# An antibody Fv against a bacterial DUF4258 protein

The starting design is an antibody Fv set against a bacterial DUF4258 domain-containing protein. All structures here are computed, and each verdict on binding is drawn from those models rather than from measurement.

Target: MNCATIRFSRHAFERMFERGLSPALIEQSIATAEPIKAYPDDRPYPSVLLLAFHRQTPVHLVVARDPVTENCVVVTVYIPDAKRWHEDFKTRRDQ

Starting design: VH: QVQLKESGPDLVQPSQTLSLTCTVSGFSLTEYEVHWVRQPPGKGLEWVGTLGYSGKANYNSALKSRLSISRDTSKNQVFLKLSSLETEDTAMYYCTREGLSLDKPYLEDYWGQGTSVTVSS VL: DIQMTQTTSSLSASLGDRVTFSCRASQDVMDQLNWYQQKPDGTVKLLIFYTDYLNSGVPSRFSGSGSGTDYSLTIANLEQEDFATYFCQQTFNAPFTFGSGTKLEIK

In silico complex, binder last:
Amino acid sequence: MNCATIRFSRHAFERMFERGLSPALIEQSIATAEPIKAYPDDRPYPSVLLLAFHRQTPVHLVVARDPVTENCVVVTVYIPDAKRWHEDFKTRRDQ
Amino acid sequence: QVQLKESGPDLVQPSQTLSLTCTVSGFSLTEYEVHWVRQPPGKGLEWVGTLGYSGKANYNSALKSRLSISRDTSKNQVFLKLSSLETEDTAMYYCTREGLSLDKPYLEDYWGQGTSVTVSS
Amino acid sequence: DIQMTQTTSSLSASLGDRVTFSCRASQDVMDQLNWYQQKPDGTVKLLIFYTDYLNSGVPSRFSGSGSGTDYSLTIANLEQEDFATYFCQQTFNAPFTFGSGTKLEIK
């Protein structure tokens, strides 16, 4: 995913601080991360769920992207829960 | 200790190209964004552009056609070039560091002292 | 581009007063709103980020509030050093525009 700029929501900033994930690392991850779900109706911009790995640990990133300017906002960052995600971390488990 | 210092010519002529340098210390240009902000005399602050962590620049849309921001990470320098100068480009020019830090739970930024640029014939 | 409006160009107040500065965005900036102080000598300092997060080293008499398009900075118990010009800036979407500023003057 290509971003002209990257900003971080308050929620994303708090998660990044808790997990020691630097802005530089997140930017690098966004460029190479695998898109696994699109949310085209998200406001203010369409968003995408991305899968990346930090030292073999799976990380999910929700990134909103303005389709005109390509400016991006990281909405949230989290570690996918194995109870809710299959071992590929791309497929949700049925409940 | 984090510091930023702007340098460059204080008087330039219309139609020329302004070249400013921001010399930084106390941090890596690959870990923090650097911004250029200007303030015309007696007026408010104007964001000029941002150099991101990867070295990719983003520019104020009104200036984009005349503006280039780049860096030399080995020399700890960020550069601003503004071509086709007009008298309206007269301003105090600041470089600033803004970005998330893992050392503290807060966003910190630092401002250079600014360098005064006058565009006059 | 997102326009940031500070309709009040100046405020007058006395030491010990409480003052509030207003800032309006032309569209929702999703709480990505900063406040800066500029002293008469030209020195600029970040006070508040993400609407209400107090930056390191900023006195607790400063606070921020707001959401959507409407944001405020409040200074309680004004001190001599607080007489300066205050700018808001949205950091949601480039260009990261500033308001025109509100000057706080001693009465």
């Amino acid at each position: 995913m290509n971003c002209a700029t990257i900003r971080f929501s308050r929620h994303a900033f708090e998660r990044m601080f808790e997990r020691g994930l630097s802005p530089a690392l997140i930017e690098q991850s966004i460029a190479t991360a695998e898109p696994i779900k699109a949310y085209p109706d998200d406001r203010p911009y369409p968003s995408v769920l991305l899968l990346a790995f930090h030292r073999q640990t799976p990380v999910h990133l929700v990134v909103a992207r303005d389709p005109v300017t390509e400016n991006c906002v990281v909405v949230t960052v989290y570690i996918p829960d194995a109870k809710r995600w299959h071992e590929d971390f791309k497929t949700r488990r049925d409940q | 200790q984090v510091q930023l210092k702007e340098s460059g010519p204080d008087l330039v002529q219309p139609s020329q190209t302004l070249s400013l340098t921001c010399t930084v210390s106390g941090f890596s240009l690959t870990e923090y964004e650097v911004h250029w902000v200007r303030q015309p005399p007696g007026k408010g602050l104007e964001w000029v552009g941002t150099l991101g962590y990867s070295g990719k620049a983003n520019y104020n849309s009104a200036l984009k056609s005349r503006l280039s921001i780049s860096r030399d990470t080995s020399k700890n320098q960020v550069f601003l070039k503004l071509s086709s100068l007009e008298t309206e480009d007269t301003a105090m020019y600041y470089c600033t560091r803004e970005g998330l830090s893992l050392d503290k739970p807060y966003l910190e930024d630092y401002w250079g002292q600014g360098t005064s640029v006058t565009v006059s014939s | 581009d997102i326009q940031m409006t500070q309709t009040t160009s100046s405020l007058s107040a006395s030491l010990g007063d409480r003052v509030t500065f207003s800032c309006r965005a032309s569209q929702d900036v999703m709480d990505q709103l900063n406040w800066y102080q500029q002293k008469p000598d030209g020195t600029v300092k970040l006070l508040i980020f993400y609407t209400d997060y107090l930056n390191s080293g900023v006195p607790s008499r400063f606070s921020g509030s707001g959401s959507g398009t409407d944001y405020s900075l409040t200074i309680a118990n004004l001190e001599q050093e607080d007489f300066a010009t205050y700018f808001c800036q949205q950091t949601f979407n480039a260009p990261f525009t500033f308001g025109s500023g509100t000057k706080l003057e001693i009465k």

Numbering runs sequentially along each chain. Binder residues are marked HC (heavy chain) or LC (light chain), and unmarked residues belong to the target.

CDR-L2 lies across the target's Phe8 strand and the helix bearing Arg10, Phe13 and Glu14. CDR-H3 covers Phe13, Phe17 and Pro23, with CDR-H1 reaching Arg7 and CDR-H2 spanning from Cys3 to Glu27. CDR-L3 meets Thr5, Arg7 and a patch around Tyr45 and Val73. Each mutant is compared with the template, meaning the best design so far.

## CDR-H2 and CDR-H1

HC Tyr53Met replaces a CDR-H2 ring that rests on the helical residues Pro23, Ala24 and Glu27. The substitution is predicted to be binding-neutral and is not kept. Methionine lies against Glu27 and Gln28, while HC Glu33 gains a hydrogen bond to the Ile6 backbone and HC Lys56 picks up Ala4 and a salt bridge with Glu70. These contacts may offset those given up by the ring.

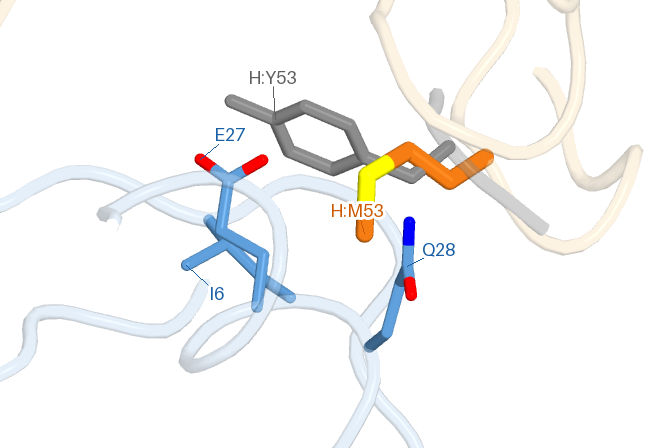
HC Tyr53Met near Ile6, Glu27 and Gln28, with the old binder laid onto the new pose, the old side chain gray, the new one orange and target residues blue. These views use one predicted model apiece and draw its polar contacts as dashes; the discussion ignores those that don't recur across predictions.

HC Ser54Arg lengthens a neighboring side chain that only grazes Glu27. The mutant is expected to associate about as readily as the template, which stays unchanged. Arginine packs against Glu27 but forms no salt bridge, so the opposite charges seem to bring little benefit.

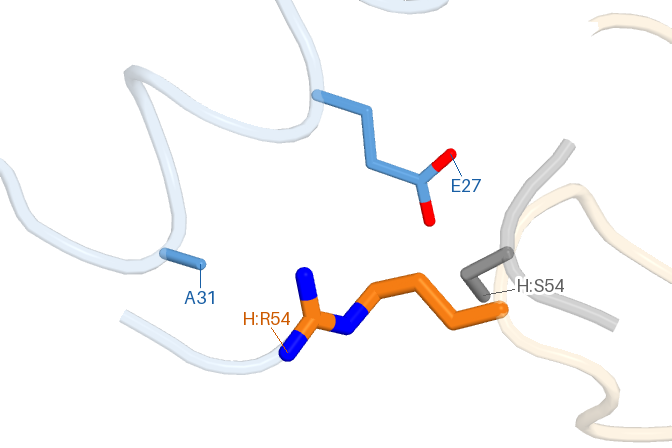
HC Ser54Arg with target Glu27 and Ala31.

HC Asn58Arg alters the CDR-H2 residue lying against Thr5, in the target's N-terminal loop. Compared with the template, it is predicted to reduce affinity sharply. No reliable pose emerges, leaving the cause uncertain, though a long, charged side chain may not fit here.

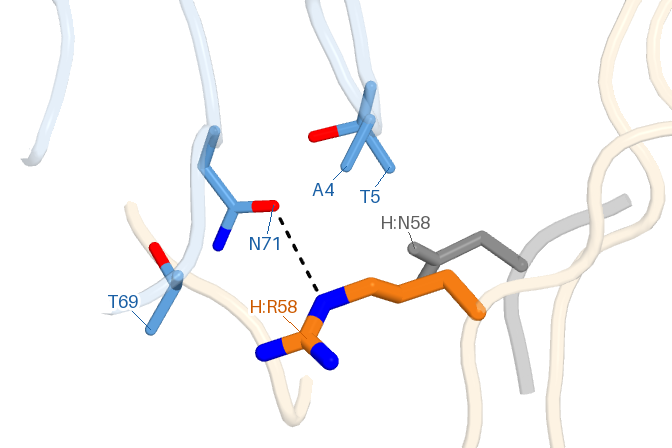
HC Asn58Arg with target Ala4, Thr5, Thr69 and Asn71.

HC Asn58Ala trims that same Thr5-contacting asparagine to a methyl group. This is a predicted gain for binding, and the mutant becomes the template. Alanine hardly reaches Thr5, and no new contact explains the gain. Taken with the arginine result, it suggests that a small side chain lets this loop settle more easily against the target.

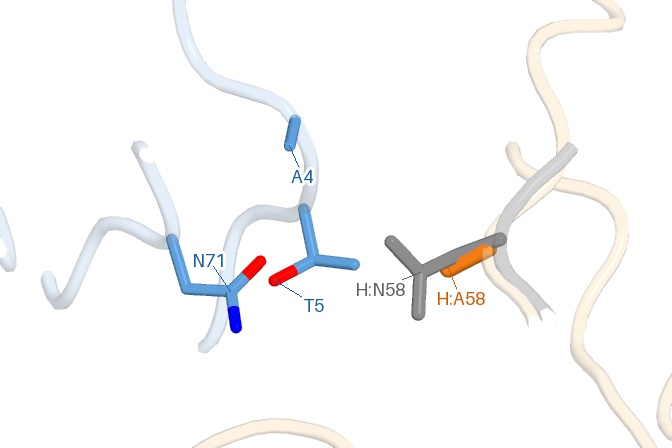
HC Asn58Ala with target Ala4, Thr5 and Asn71.

HC Glu33Leu removes the CDR-H1 carboxylate that forms a salt bridge with Arg7. The mutant is predicted to associate more readily than the template and replaces it, carrying HC Ala58 forward alongside HC Leu33. Leucine only brushes Arg7, which now pairs with HC Glu98 in CDR-H3 and hydrogen-bonds to the LC Thr91 backbone. Removing a competing acid may free the arginine to take up a better arrangement.

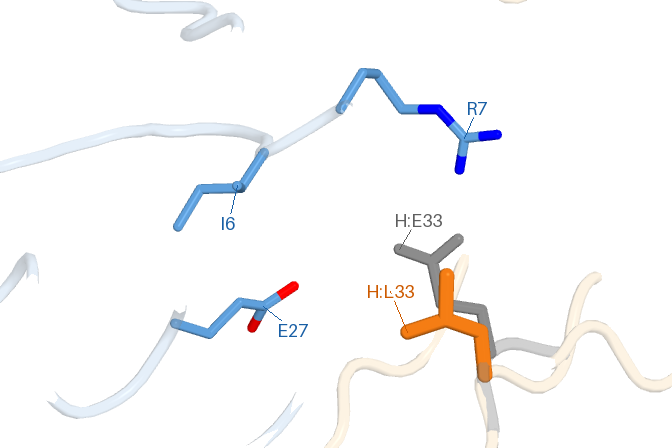
HC Glu33Leu with target Ile6, Arg7 and Glu27.

## Aromatic contacts in CDR-L3, CDR-L2 and CDR-H2

LC Phe92Leu replaces the CDR-L3 ring that covers Pro44 and Tyr45 in a target loop and Val73 on a strand. It is predicted to reduce affinity relative to the template and is set aside. Leucine holds only Val73, and the adjacent LC Asn93 loses its hydrogen bonds to Tyr45, Asp66 and Asn71. The smaller, branched side chain probably cannot span this nonpolar patch as the flat ring does.

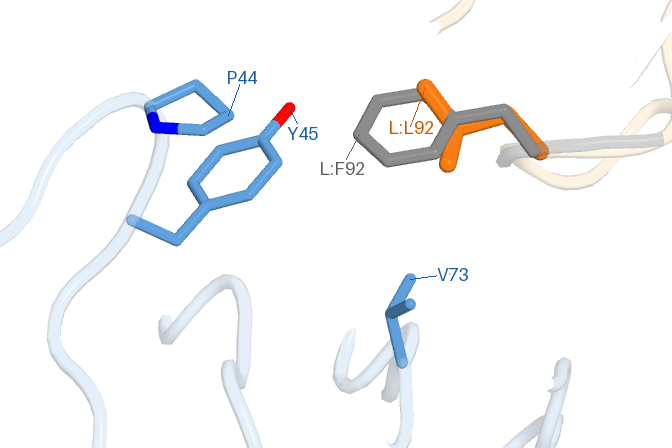
LC Phe92Leu with target Pro44, Tyr45 and Val73.

LC Tyr50Val changes a CDR-L2 residue that packs along Phe8, Ser9, Arg10 and Phe13, hydrogen-bonds to the Phe8 backbone, and bonds to Arg10 through its own backbone. The result is a large computed loss for binding. Valine retains only the packing and backbone bond at Arg10. It apparently lacks both the reach to cover this strand-to-helix junction and the hydroxyl to engage it.

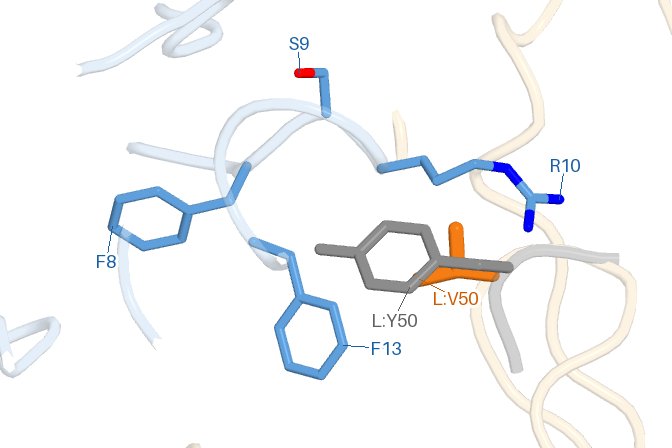
LC Tyr50Val with target Phe8, Ser9, Arg10 and Phe13.

HC Tyr53His puts a smaller, more polar ring in place of the tyrosine on Pro23, Ala24 and Glu27. The mutant is expected to associate far less readily than the template. Histidine packs on and hydrogen-bonds to Glu27 but leaves Pro23 and Ala24. Although HC Ala58 gains contact with Thr5, LC Thr91 loses its bond to Arg7 and LC Phe92 slips off Tyr45 and Val73. Methionine also left Pro23 and Ala24, without penalty on an earlier template, so the cost may lie in histidine's polarity or in the wider disturbance.

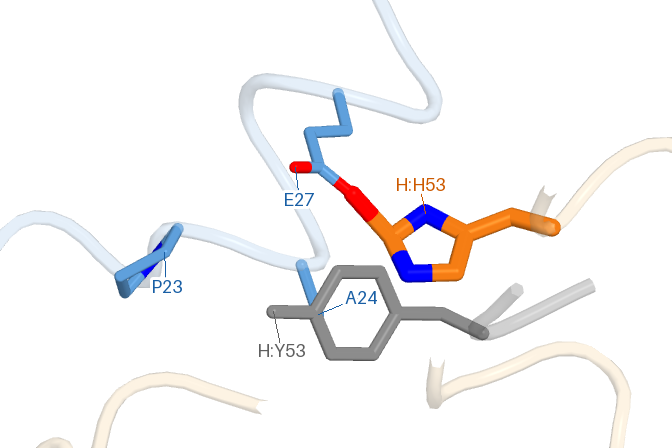
HC Tyr53His with target Pro23, Ala24 and Glu27.

## Around the Arg10 helix and Arg7 strand

HC Pro105Ile exchanges the CDR-H3 proline that leans on Phe17. It is predicted to preserve the template's affinity, and proline stays. Isoleucine touches Phe13 as well as Phe17, suggesting that this aromatic face accepts either nonpolar side chain without rewarding the extra contact.

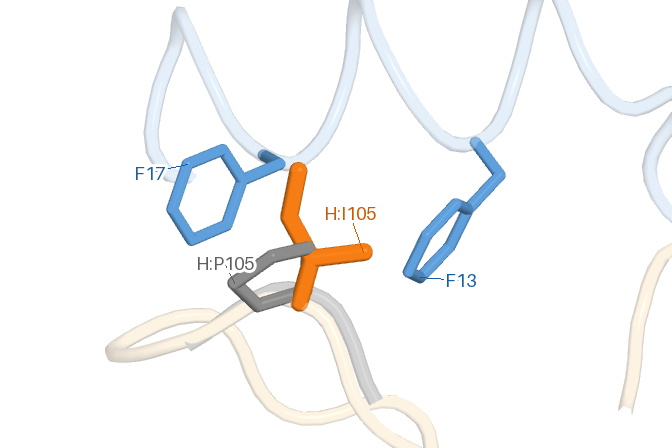
HC Pro105Ile with target Phe13 and Phe17.

LC Asp52Lys reverses the charge of the CDR-L2 residue salt-bridged to Arg10. This is a severe predicted loss for binding. The mutant cannot be placed on the target with confidence, but replacing attraction to Arg10 with repulsion is a plausible cause.

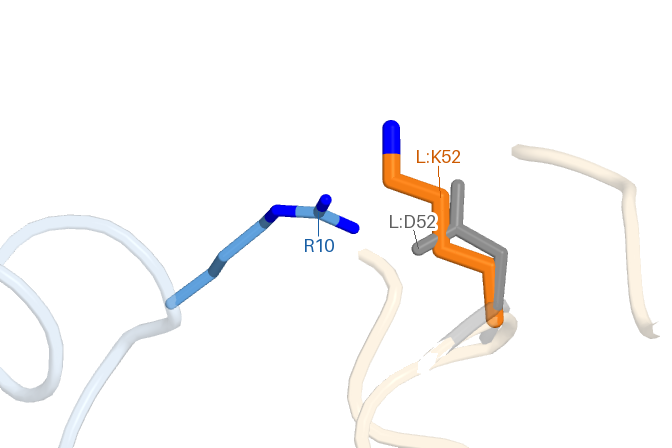
LC Asp52Lys beside target Arg10, with the mutant laid onto the template's pose.

LC Phe96Trp enlarges the CDR-L3 ring that sits against Thr5 and Arg7. The mutant is modelled as associating about as readily as the template and is not adopted. Tryptophan keeps both contacts, while the bond between the LC Thr91 backbone and Arg7 disappears. There seems to be room for the larger ring, and that bond may be dispensable.

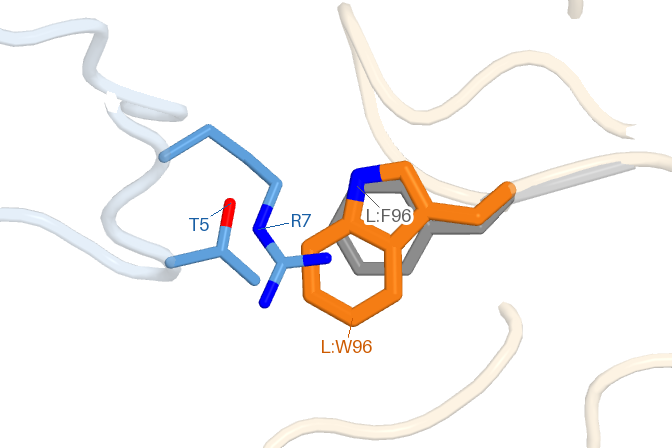
LC Phe96Trp with target Thr5 and Arg7.

LC Tyr50Lys puts a flexible, positive side chain where tyrosine bonds to Phe8 and Arg10 and packs from Phe8 to Phe13. Compared with the template, it is predicted to reduce affinity greatly, and it yields no dependable pose. As with valine, loss of the ring and hydroxyl is a likely cause, perhaps compounded here by placing a positive charge beside Arg10.

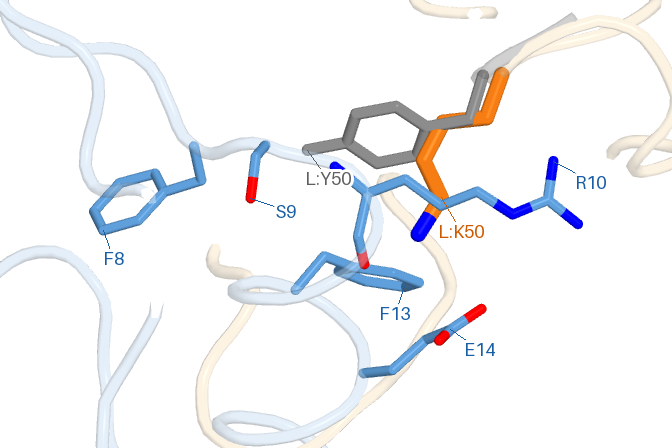
LC Tyr50Lys near target Phe8, Ser9, Arg10, Phe13 and Glu14, with the mutant laid onto the template's pose.

LC Phe96Leu swaps the ring on Thr5 and Arg7 for an aliphatic side chain. The substitution is binding-neutral in the prediction, and phenylalanine remains. Leucine keeps Arg7 but loses Thr5, while LC Gln32 gains packing against Ser9. With tryptophan also tolerated, this position appears to accept hydrophobic residues of varied size and shape.

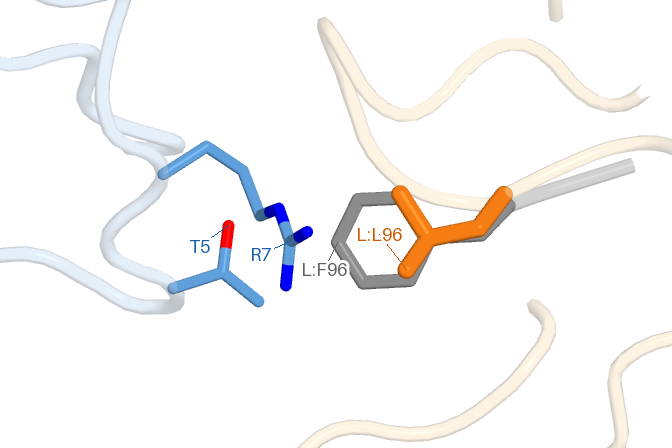
LC Phe96Leu with target Thr5 and Arg7.

## Polar residues in CDR-L3 and CDR-H1

LC Asn93Ala removes the CDR-L3 amide that hydrogen-bonds to Tyr45, Asp66 and Asn71. The mutant is expected to associate about as readily as the template and is not carried forward. Alanine makes only glancing contact with Tyr45 and Asn71. The lost bonds may be worth little more than bonds to water, which also suggests that the LC Phe92Leu penalty comes mainly from lost packing.

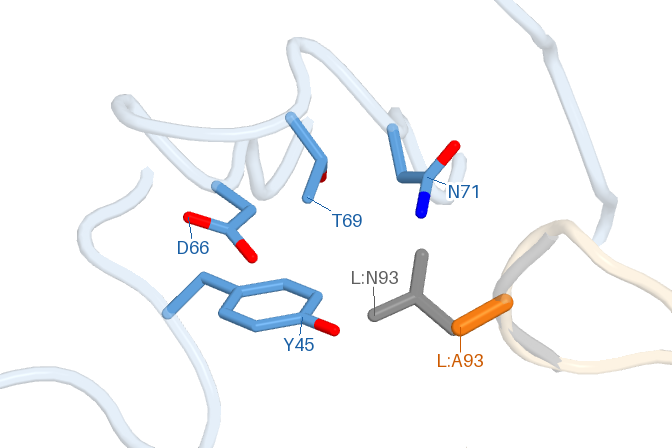
LC Asn93Ala with target Tyr45, Asp66, Thr69 and Asn71.

HC Thr30Pro introduces a rigid residue into CDR-H1, where threonine just skims Ala24. It is predicted to preserve affinity, leaving the template unchanged. Proline skims Ala24 in the same way, and the position is probably too peripheral to matter much.

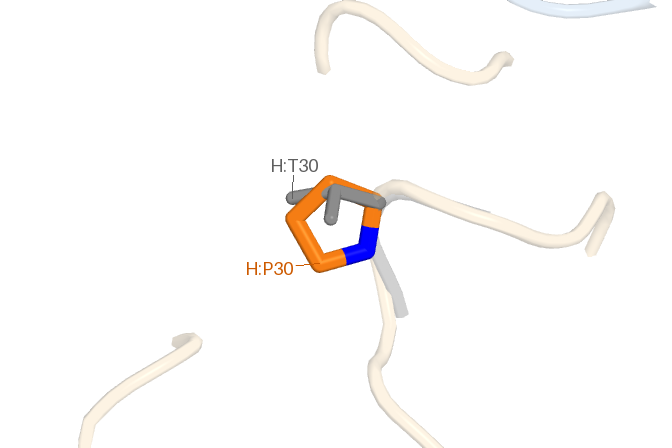
HC Thr30Pro, with no target residue close enough to be drawn.

## What the target favors

The best design carries HC Glu33Leu and HC Asn58Ala. Its modelled interface is confident, and it is predicted to bind far better than the starting design.

Final design: VH: QVQLKESGPDLVQPSQTLSLTCTVSGFSLTEYLVHWVRQPPGKGLEWVGTLGYSGKAAYNSALKSRLSISRDTSKNQVFLKLSSLETEDTAMYYCTREGLSLDKPYLEDYWGQGTSVTVSS VL: DIQMTQTTSSLSASLGDRVTFSCRASQDVMDQLNWYQQKPDGTVKLLIFYTDYLNSGVPSRFSGSGSGTDYSLTIANLEQEDFATYFCQQTFNAPFTFGSGTKLEIK

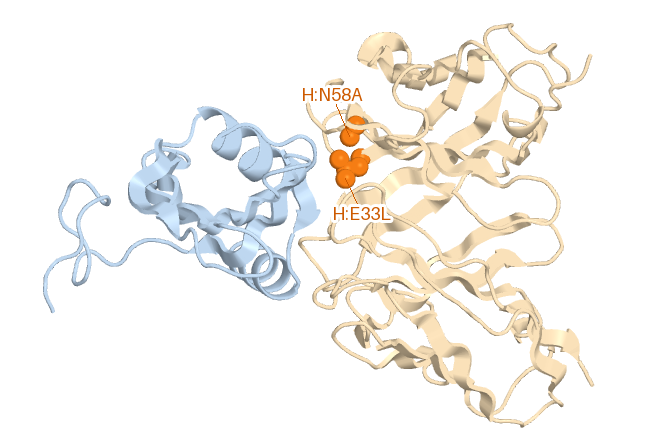
The whole final complex, with the target pale blue, the binder pale orange and the side chains that differ from the start as orange spheres.

The predictions favor an interface anchored by CDR-L2, with tyrosine at LC 50 along Phe8 to Phe13 and an acid at LC 52 facing Arg10. They also favor phenylalanine at LC 92 across Pro44, Tyr45 and Val73, and tyrosine at HC 53 beside Glu27, where methionine matched it on the starting design. HC Leu100 and LC Phe49 add cover over Phe13, though neither is tested.

Near the target's N-terminus, the models prefer a small alanine at HC 58 and a nonpolar leucine at HC 33, leaving Arg7 to pair with HC Glu98. LC 96 and HC 105 accept the other hydrophobic residues tried, while the substitutions at HC 30, HC 54 and LC 93 make little difference. The changes to avoid, according to these predictions, are positive charges near Arg10, arginine at HC 58, histidine at HC 53, and smaller aliphatic replacements for the rings at LC 50 and LC 92.